Designing an antibody Fv against a metal-transporting ATPase

The target is the lead, cadmium, zinc and mercury transporting ATPase from Gammaproteobacteria, possibly a single domain of it.

Target sequence: MSQTIDLTLDGLSCGHCVKRVKESLEQRPDVELADVTVTEAHVTGTASADALIETIKQAGYGATLSHPRLNR

Starting antibody, numbered sequentially along each chain: VH: EVQLVESGGGLVQPGGSLRLSCAASGFTLSSYFMHWVRQAPGKGLEWVAKIYADLGIIYYADSVKGRFTISADTSKNTAYLQMNSLRAEDTAVYYCSRENYLGGSRLLDYWGQGTLVTVSS VL: DIQMTQSPSSLSASVGDRVTITCRASQDIDNRLAWYQQKPGKAPKLLIYSADKLQSGVPSRFSGSRSGTDFTLTISSLQPEDFATYYCQQGRASKRVTFGQGTKVEIK

Here is the predicted structure of the unmutated complex.
């Protein structure tokens, strides 16, 4: 069952970094779509949060699971 | 060199069954989404199913769901399409193809030659 | 589901003509569109990916462009070997794949 996982990103500073993270995530067979900004990724698919975080780490950046949003 | 060779097509009666094979060489089949795409005589391309065998990820077109089963045998580097409860409208050339991800989009970069399935009384 | 509407369904043109084929997506797919050429009796062949990027070995007379959800394949000077059917394909959604209905290019 597809779900959206929200991640907080670290170490991105430009659109090139955003493109690199987006493409790294979307190349995964268990990722349907990744909406990526310099500070956040919203990833839809069946991949686990740990797998997504490791993918971003291997791309050269940091990621942690986001807290539920309350008036952000 | 990447190659895909389909086999197993033939003439079958409505309600019958047939299994298609797609033998791959030049790459590890289980590490790519592999697709079946069909084309009825004189018609356009219709996507049928795809599989990513290493993770067991499978999707079907609505027109074949419940009747067709896509699978793979990694030891043979081969994908399969088991077709049951066949109908006349399943008559088509069946292609297998490999999905790639380039420039931010998913695309089908290699195709086999196709195998013909004819469903007729 | 993302629907791809391709037009025209067929056209006749002469060698040397500029030929334009369009494909419209039912929703935003960014630049995630591929074009394929299929000659009679053969499998489709990838021409263009990411809307405007030419696959290796494809002649430079082929080009692609995007305006919103409208995508265009252009053949700048039609050659005899370009007589074929052309299909677009959305590359956005990983669950399902959708092709346009095809455009048959015939020599006048």
């Amino acid at each position: 069952m597809s779900q959206t996982i929200d991640l907080t990103l670290d170490g991105l500073s430009c659109g090139h970094c955003v493109k690199r993270v987006k493409e790294s995530l979307e190349q995964r067979p268990d990722v349907e779509l990744a909406d990526v900004t310099v500070t956040e990724a919203h990833v839809t698919g069946t991949a686990s949060a740990d797998a997504l975080i490791e993918t971003i780490k291997q791309a050269g950046y940091g990621a942690t699971l986001s807290h539920p949003r309350l008036n952000r | 060199e990447v190659q895909l060779v389909e086999s197993g097509g033939g003439l079958v009666q409505p309600g019958g069954s047939l299994r298609l094979s797609c033998a791959a060489s030049g790459f590890t089949l289980s590490s790519y989404f592999m697709h079946w795409v069909r084309q009825a005589p004189g018609k356009g391309l219709e996507w049928v199913a795809k599989i990513y065998a290493d993770l067991g990820i499978i999707y079907y077109a609505d027109s074949v769901k419940g009747r067709f089963t896509i699978s793979a045998d990694t030891s043979k580097n081969t994908a399969y399409l088991q077709m049951n409860s066949l109908r006349a409208e399943d008559t088509a050339v069946y292609y297998c193809s490999r999905e790639n991800y380039l420039g931010g989009s998913r695309l089908l970069d290699y195709w086999g030659q196709g195998t013909l399935v004819t469903v007729s009384s | 589901d993302i629907q791809m509407t391709q037009s025209p369904s067929s056209l006749s043109a002469s060698v040397g003509d500029r030929v334009t084929i369009t494909c419209r997506a039912s929703q935003d797919i960014d630049n995630r569109l591929a074009w394929y050429q299929q000659k009679p009796g053969k499998a489709p062949k990838l021409l263009i990916y990411s809307a405007d990027k030419l696959q290796s070995g494809v002649p430079s007379r082929f080009s692609g462009s995007r305006s919103g959800t409208d995508f265009t394949l252009t053949i700048s000077s039609l050659q005899p070997e370009d007589f074929a059917t052309y299909y677009c394909q959305q590359g956005r959604a990983s669950k399902r794949v959708t092709f346009g209905q095809g455009t048959k290019v015939e020599i006048k």

All structures and effects on binding here are computed predictions, and none has been tested by experiment.

We begin with phenylalanine in place of VH Arg106, a CDR-H3 residue that hydrogen-bonds to the backbone of the target's Glu26 and Val31. Against the starting design, this variant loses heavily on predicted affinity. No reliable binding pose emerges. Arginine can donate hydrogen bonds to backbone carbonyls and phenylalanine cannot, so an anchor has probably been lost. The starting design remains the working design, our best so far.

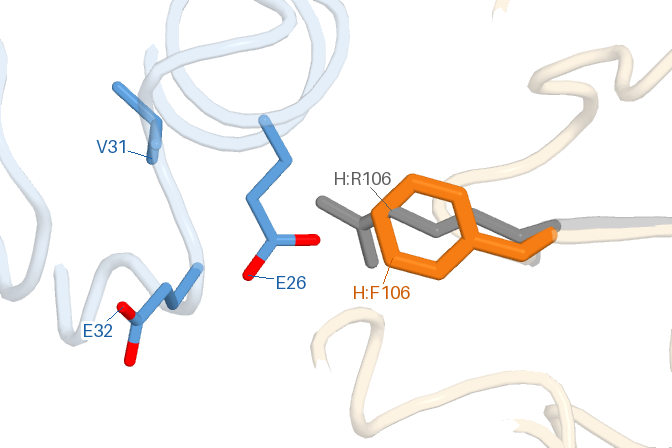
Phenylalanine in place of VH Arg106, overlaid on the earlier pose near Glu26, Val31 and Glu32, with the old side chain gray, the new one orange and target residues blue. The close-ups each come from a single predicted structure, whose polar contacts are dashed; only those that persist from model to model count as bonds in the text.

Round two brings tryptophan in place of VH Phe33, in CDR-H1, and tyrosine in place of VH Leu55, in CDR-H2. Both old residues rest against Pro29, in a loop of the target. The model says the pair strengthens the interface. Both new rings still meet Pro29, and Tyr55 also reaches the target's Asp30. Broad aromatic faces suit a proline ring, which may explain the gain, though we cannot divide the credit. Both substitutions enter the working design.

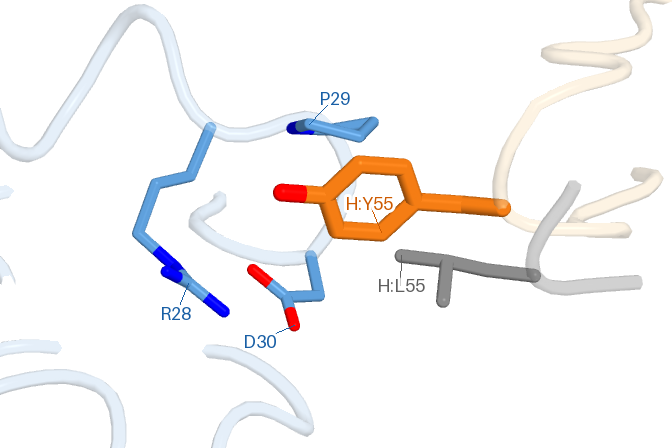
Tyrosine in place of VH Leu55, beside the target's Arg28, Pro29 and Asp30.

Next comes leucine in place of VH Tyr52, another CDR-H2 residue lying against the target's Pro29. This leaves the antibody's predicted hold much looser, with no dependable pose. Leucine is hydrophobic, but it lacks the flat ring and hydroxyl that this spot may need. Tyr52 stays.

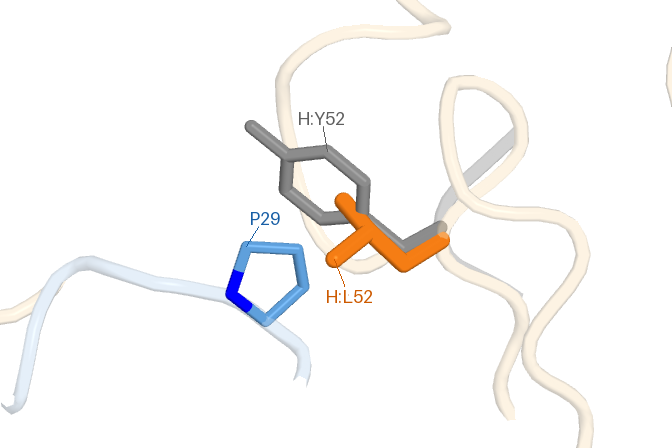
Leucine in place of VH Tyr52, overlaid on the earlier pose beside the target's Pro29.

Round four takes the same Pro29 contact and puts valine in place of VH Tyr52. Here the substitution sharply lowers computed binding. Again the complex cannot be placed with confidence. Valine is shorter still and probably leaves a gap beside the proline, so we set it aside.

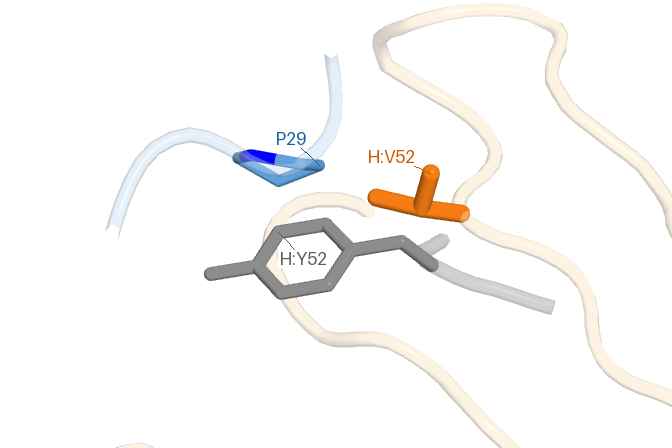
Valine in place of VH Tyr52, with the target's Pro29.

Now we move to CDR-L1, with aspartate in place of VL Asn31, which has no lasting contact with the target. Given this substitution, the antibody is predicted to bind better. Asp31 makes no lasting contact either, but others appear: VH Tyr59 hydrogen-bonds to the target's Glu32, VL Ser94 pairs backbone to backbone with that same residue, and VL Arg92 settles against the target's Leu33. The effect seems indirect, perhaps because a negative charge steadies an arginine-rich part of VL. Asp31 is carried forward.

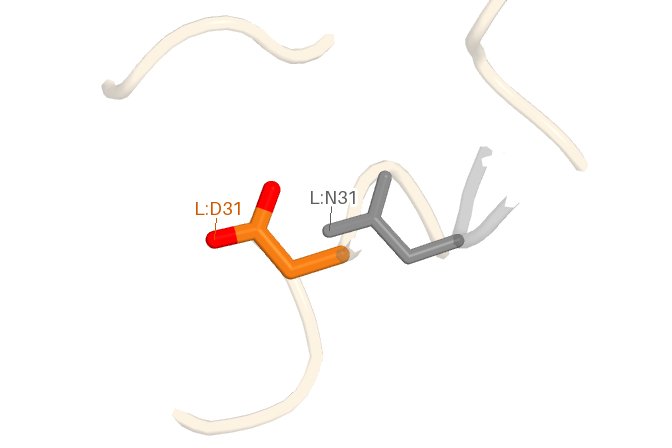
Aspartate in place of VL Asn31, with no target residue near enough to show.

Round six combines serine in place of VH Tyr55 with tyrosine in place of VL Arg32. Tyr55 covers the target's Pro29 and Asp30, while Arg32, in CDR-L1, forms a salt bridge with Glu26 and sits near the like-charged Lys22. Together the substitutions greatly reduce predicted affinity, and no credible pose remains. Losing a ring over the proline could be responsible, as could fitting a bulky ring into VL. We cannot separate the two, and neither is kept.

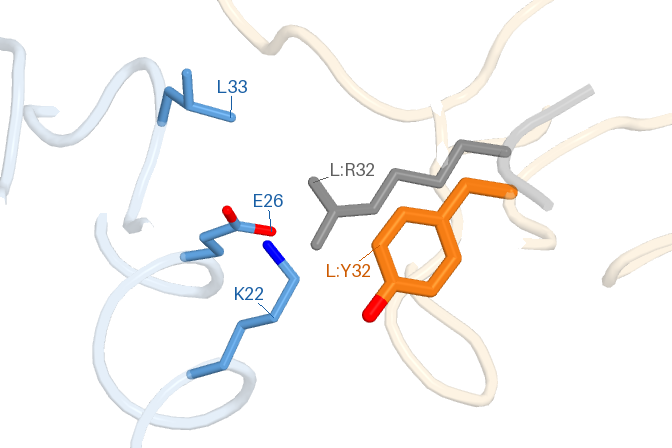
Tyrosine in place of VL Arg32, near the target's Lys22, Glu26 and Leu33.

In CDR-L2, we consider threonine in place of VL Lys53, which does not consistently touch the target. Against the working design, the variant roughly ties on predicted affinity. Threonine also stays clear of the target, which probably explains the tie, although the backbone bond between VL Ser94 and the target's Glu32 drops out. We keep the lysine.

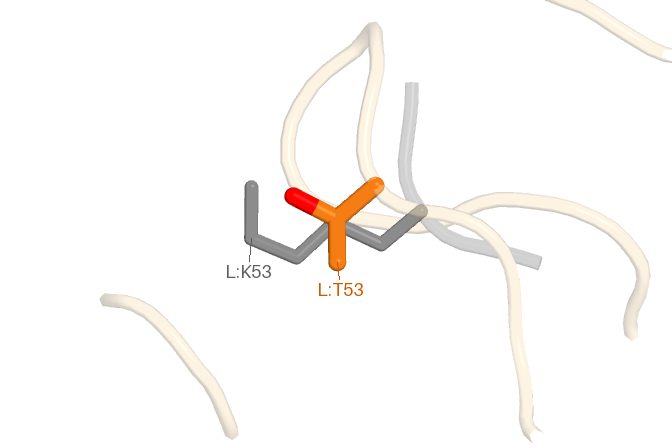
Threonine in place of VL Lys53, with no target residue close by.

Round eight changes CDR-H3 twice, with arginine in place of VH Tyr101 and leucine in place of VH Arg106. Tyr101 lies along the target's helix, touching Glu23, Glu26 and Gln27 and hydrogen-bonding to Glu26. Arg106 holds the target's backbone at Glu26 and Val31. The model says this pair severely weakens the interface, and it finds no convincing pose. An arginine might seem suited to those glutamates, but the ring is gone, and leucine cannot make the backbone bonds. Either loss could be enough, and both substitutions are dropped.

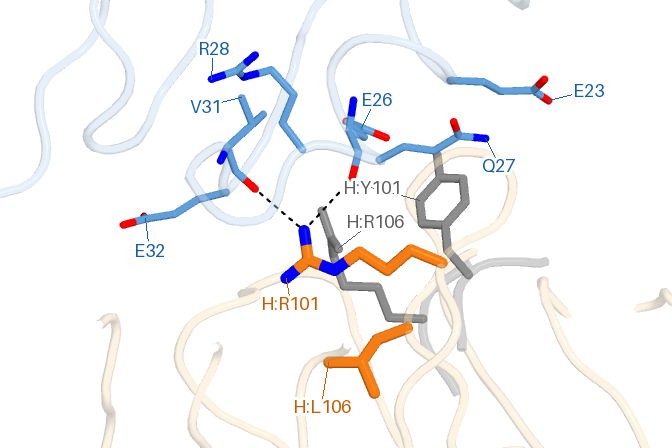
Arginine in place of VH Tyr101 and leucine in place of VH Arg106, with the target's Glu23, Glu26, Gln27 and Val31 among the residues shown.

In the same loop we have threonine in place of VH Ser105, a residue without any steady target contact. This leaves the predicted hold about as it was. Threonine finds no partner either. Around the target's Glu32, a salt bridge from VL Lys95 appears while the hydrogen bonds from VH Tyr59 and VL Ser94 disappear, changes that may offset each other. The working design is unchanged.

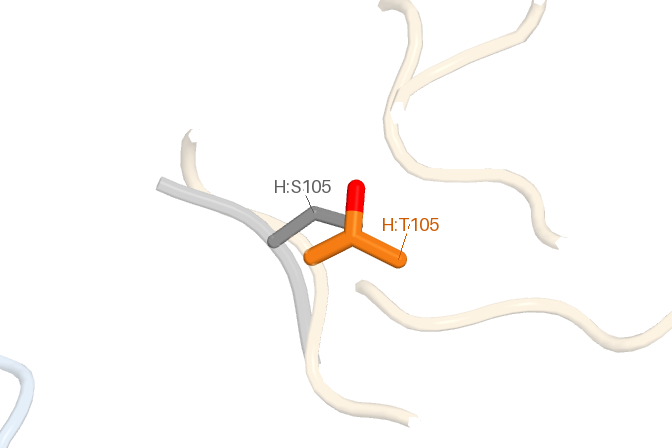
Threonine in place of VH Ser105, with no target residue within drawing range.

Round ten returns to the target's Pro29, with phenylalanine in place of its neighbor VH Tyr52. Here the substitution lowers computed binding, though less drastically than leucine or valine did. The ring still meets Pro29, but VL Ser94 loses its backbone bond to the target's Glu32. The series suggests that the ring does much of the work and the hydroxyl adds something, although no contact with the target shows what. We retain tyrosine.

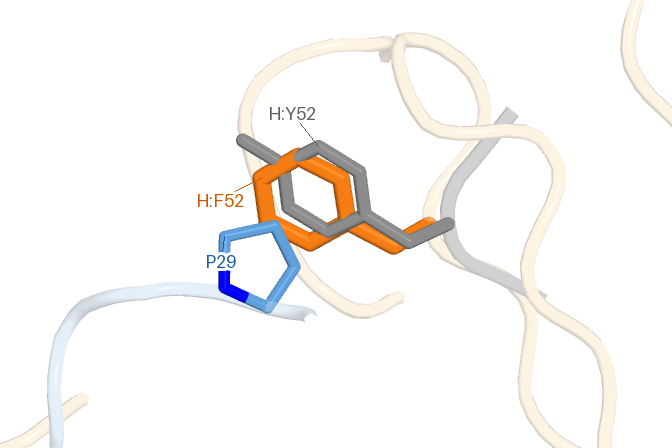
Phenylalanine in place of VH Tyr52, next to the target's Pro29.

Next is glutamate in place of VH Tyr101, the ring lying across the target's Glu23, Glu26 and Gln27. Given glutamate, the antibody is expected to bind far worse. The prediction yields no trustworthy pose. The substitution removes a broad packing surface and sets a negative charge beside the target's glutamates, and both probably hurt. Tyr101 remains.

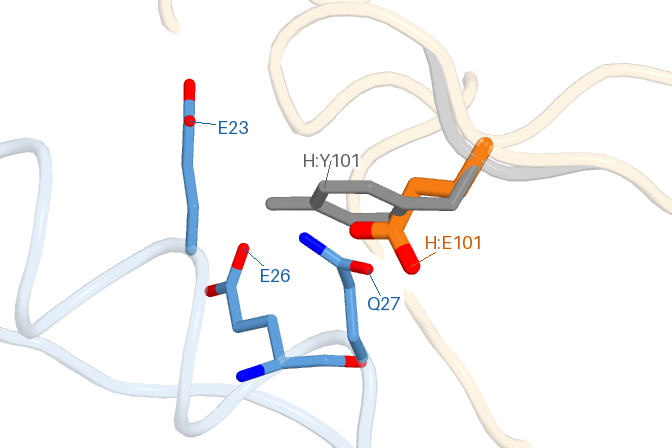
Glutamate in place of VH Tyr101, overlaid on the earlier pose by the target's Glu23, Glu26 and Gln27.

Round twelve puts glutamine in place of VH Tyr55 and glycine in place of VH Tyr59, both in CDR-H2. The first tyrosine touches the target's Pro29 and Asp30, and the second rests on Glu32 and hydrogen-bonds to it. These substitutions strongly reduce predicted affinity, leaving the pose uncertain. Two rings go at once, and glycine may also loosen the loop, so the blame cannot be assigned. Both tyrosines stay.

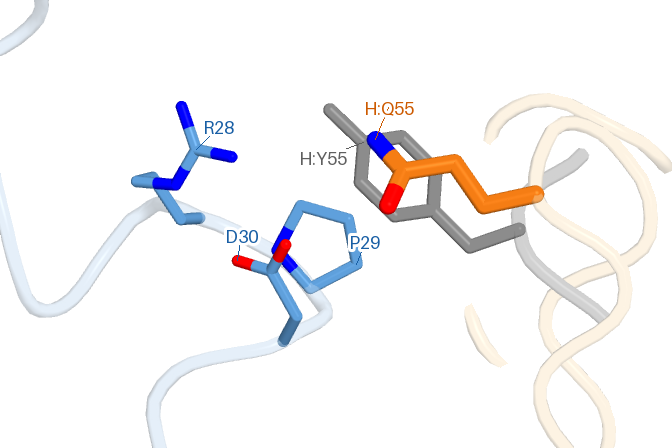
Glutamine in place of VH Tyr55, near the target's Arg28, Pro29 and Asp30.

Now take proline in place of VH Tyr101, with its helix packing and its hydrogen bond to the target's Glu26. Against the working design, this variant loses by a wide margin on predicted affinity. Proline only grazes the target's Gln27. VL Asp31 gains a salt bridge to the target's Lys19 and VL Ser94 leans on Glu32, but these evidently do not compensate. Since proline is uncharged, the result suggests that losing the tyrosine is costly even without repulsion. We discard it.

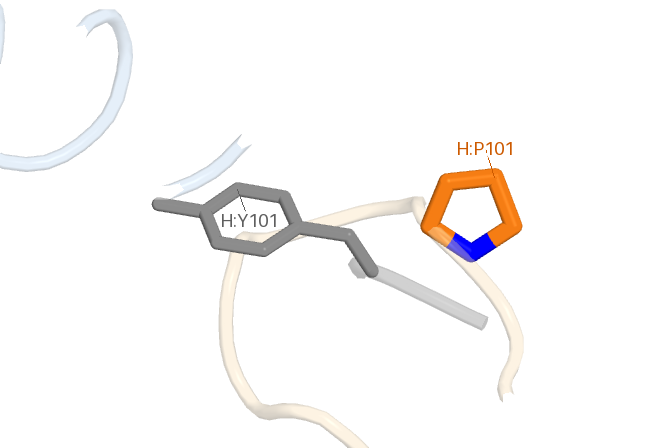
Proline in place of VH Tyr101, with the old antibody overlaid on the new pose and no target residue close enough to draw.

Round fourteen exchanges aromatics, with tryptophan in place of VH Tyr52 and phenylalanine in place of VH Tyr101. The old residues contact the target's Pro29 and its helix around Glu26, respectively. The model says the combination greatly weakens the interface, and no well-defined pose results. Tryptophan may be too large for its place, and phenylalanine cannot hydrogen-bond to Glu26. Whichever matters more, aromatic character alone seems insufficient, and neither substitution is adopted.

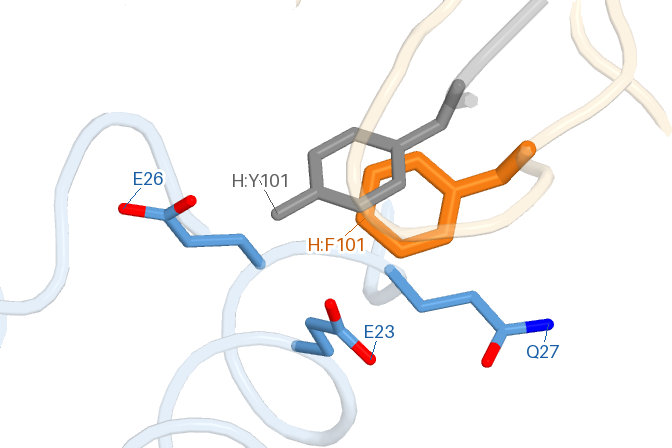
Phenylalanine in place of VH Tyr101, with the target's Glu23, Glu26 and Gln27.

Then comes glutamate in place of VH Gly103, a CDR-H3 residue that just brushes the target's Glu23. This leaves the predicted hold essentially as it was. The glutamate likewise makes only glancing contact with Glu23. It can presumably turn toward solvent and avoid the like charge. With nothing gained, we keep glycine.

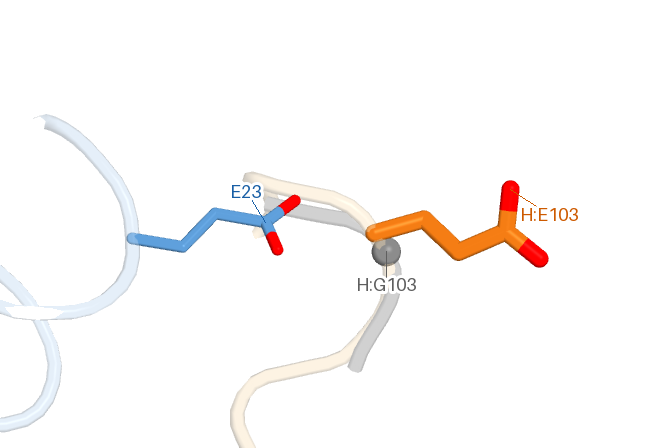
Glutamate in place of VH Gly103, near the target's Glu23.

Round sixteen puts serine in place of VL Arg32, which bridges to the target's Glu26 while lying close to the positive Lys22. Here the substitution raises computed binding substantially. Serine has no steady target contact, but its neighbors rearrange. VL Asp30 forms a salt bridge with Lys22, and VL Arg92 takes over the bridge to Glu26, though it too is now near Lys22. A small side chain probably relieves crowding of positive charge and makes room for better pairings, room that the tyrosine of round six would not have offered. Ser32 joins the working design.

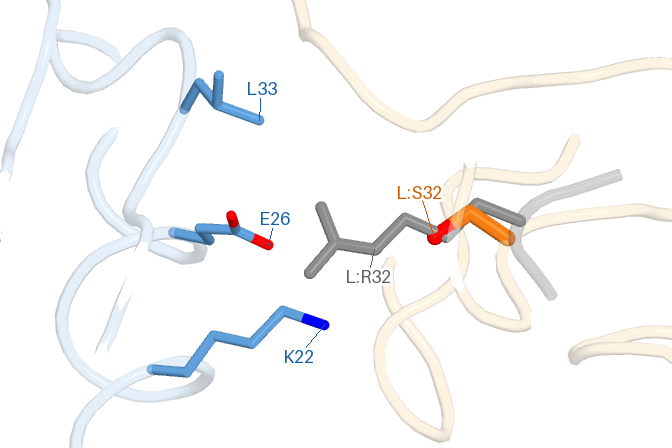
Serine in place of VL Arg32, with the target's Lys22, Glu26 and Leu33.

We follow with lysine in place of VL Arg92, in CDR-L3. This arginine now forms salt bridges with the target's Glu26 and Asp35, rests on Leu33, hydrogen-bonds to the backbone of Ala34 and lies near Lys22. Given lysine, the antibody is predicted to bind much worse. Of those interactions, only the unfavorable closeness to Lys22 survives. VL Asp30 loses its salt bridge and VH Tyr59 lets go of the target's Glu32, although VL Lys95 gains a bridge to it. Arginine's flat, branched tip can engage several partners at once, which lysine's single amine apparently cannot match. Arg92 stays.

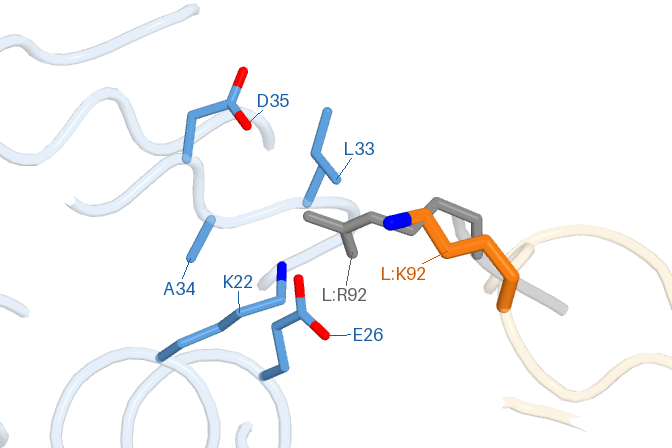
Lysine in place of VL Arg92, among the target's Lys22, Glu26, Leu33, Ala34 and Asp35.

Round eighteen pairs aspartate in place of VH Tyr101 with proline in place of VH Gly103. The tyrosine spans the target's Glu23, Glu26 and Gln27, and the glycine lightly touches Glu23. These substitutions markedly reduce predicted affinity. Asp101 barely reaches Gln27, Pro103 presses against that residue, and VH Gly104 loses its backbone hydrogen bond to the target's Glu23. The missing tyrosine fits the earlier losses at this position, but proline may also distort the loop. Neither is carried forward.

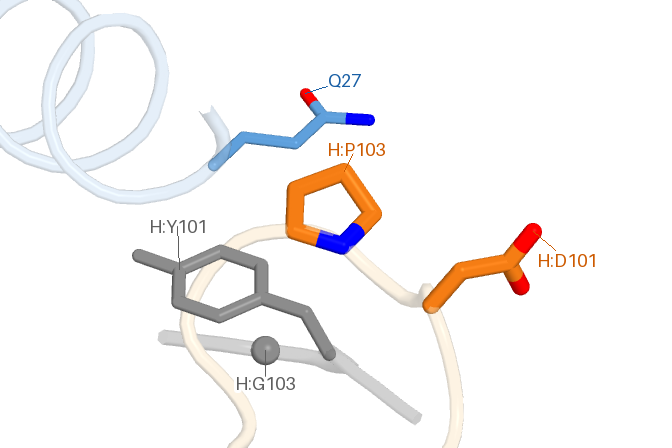
Aspartate in place of VH Tyr101 and proline in place of VH Gly103, with the old antibody overlaid on the new pose and the target's Gln27 shown.

The best design overall is the one from round sixteen. It carries tryptophan in place of VH Phe33, tyrosine in place of VH Leu55, aspartate in place of VL Asn31 and serine in place of VL Arg32. Its interface is modeled with confidence, and it is predicted to bind far better than the starting antibody.

Final sequence: VH: EVQLVESGGGLVQPGGSLRLSCAASGFTLSSYWMHWVRQAPGKGLEWVAKIYADYGIIYYADSVKGRFTISADTSKNTAYLQMNSLRAEDTAVYYCSRENYLGGSRLLDYWGQGTLVTVSS VL: DIQMTQSPSSLSASVGDRVTITCRASQDIDDSLAWYQQKPGKAPKLLIYSADKLQSGVPSRFSGSRSGTDFTLTISSLQPEDFATYYCQQGRASKRVTFGQGTKVEIK

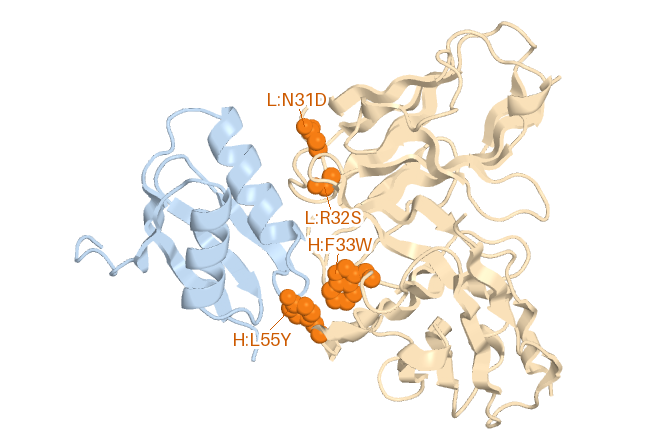
The final complex, with the target pale blue, the antibody pale orange and the side chains that differ from the start as orange spheres.

So what does this target want? Around its Pro29 and Asp30, the predictions favor a largely aromatic cover from VH Trp33, Tyr52, Tyr55 and Ile57, with tyrosine preferred at position 52. Along the helix, they favor VH Tyr101 for packing and for its hydrogen bond to Glu26, supported by VH Arg106 bonding to the backbone of Glu26 and the backbone of VH Gly104 bonding to Glu23. The target's Glu32 is met by VH Tyr59 and VL Ser94 and Lys95, though their separate contributions are untested.

In VL, the predictions favor arginine at 92 to link the target's Glu26 with its strand from Leu33 to Asp35, a small residue at 32, Asp30 facing the target's Lys22, and aspartate at 31 for an apparently indirect benefit. VL position 53 and VH positions 103 and 105 tolerate the single substitutions tried, without gain. The predictions argue against small aliphatic residues at VH 52, acid or proline at VH 101, giving up the hydrogen bonds at VH 106, crowding positive charges near the target's Lys22, and treating lysine as a stand-in for VL Arg92.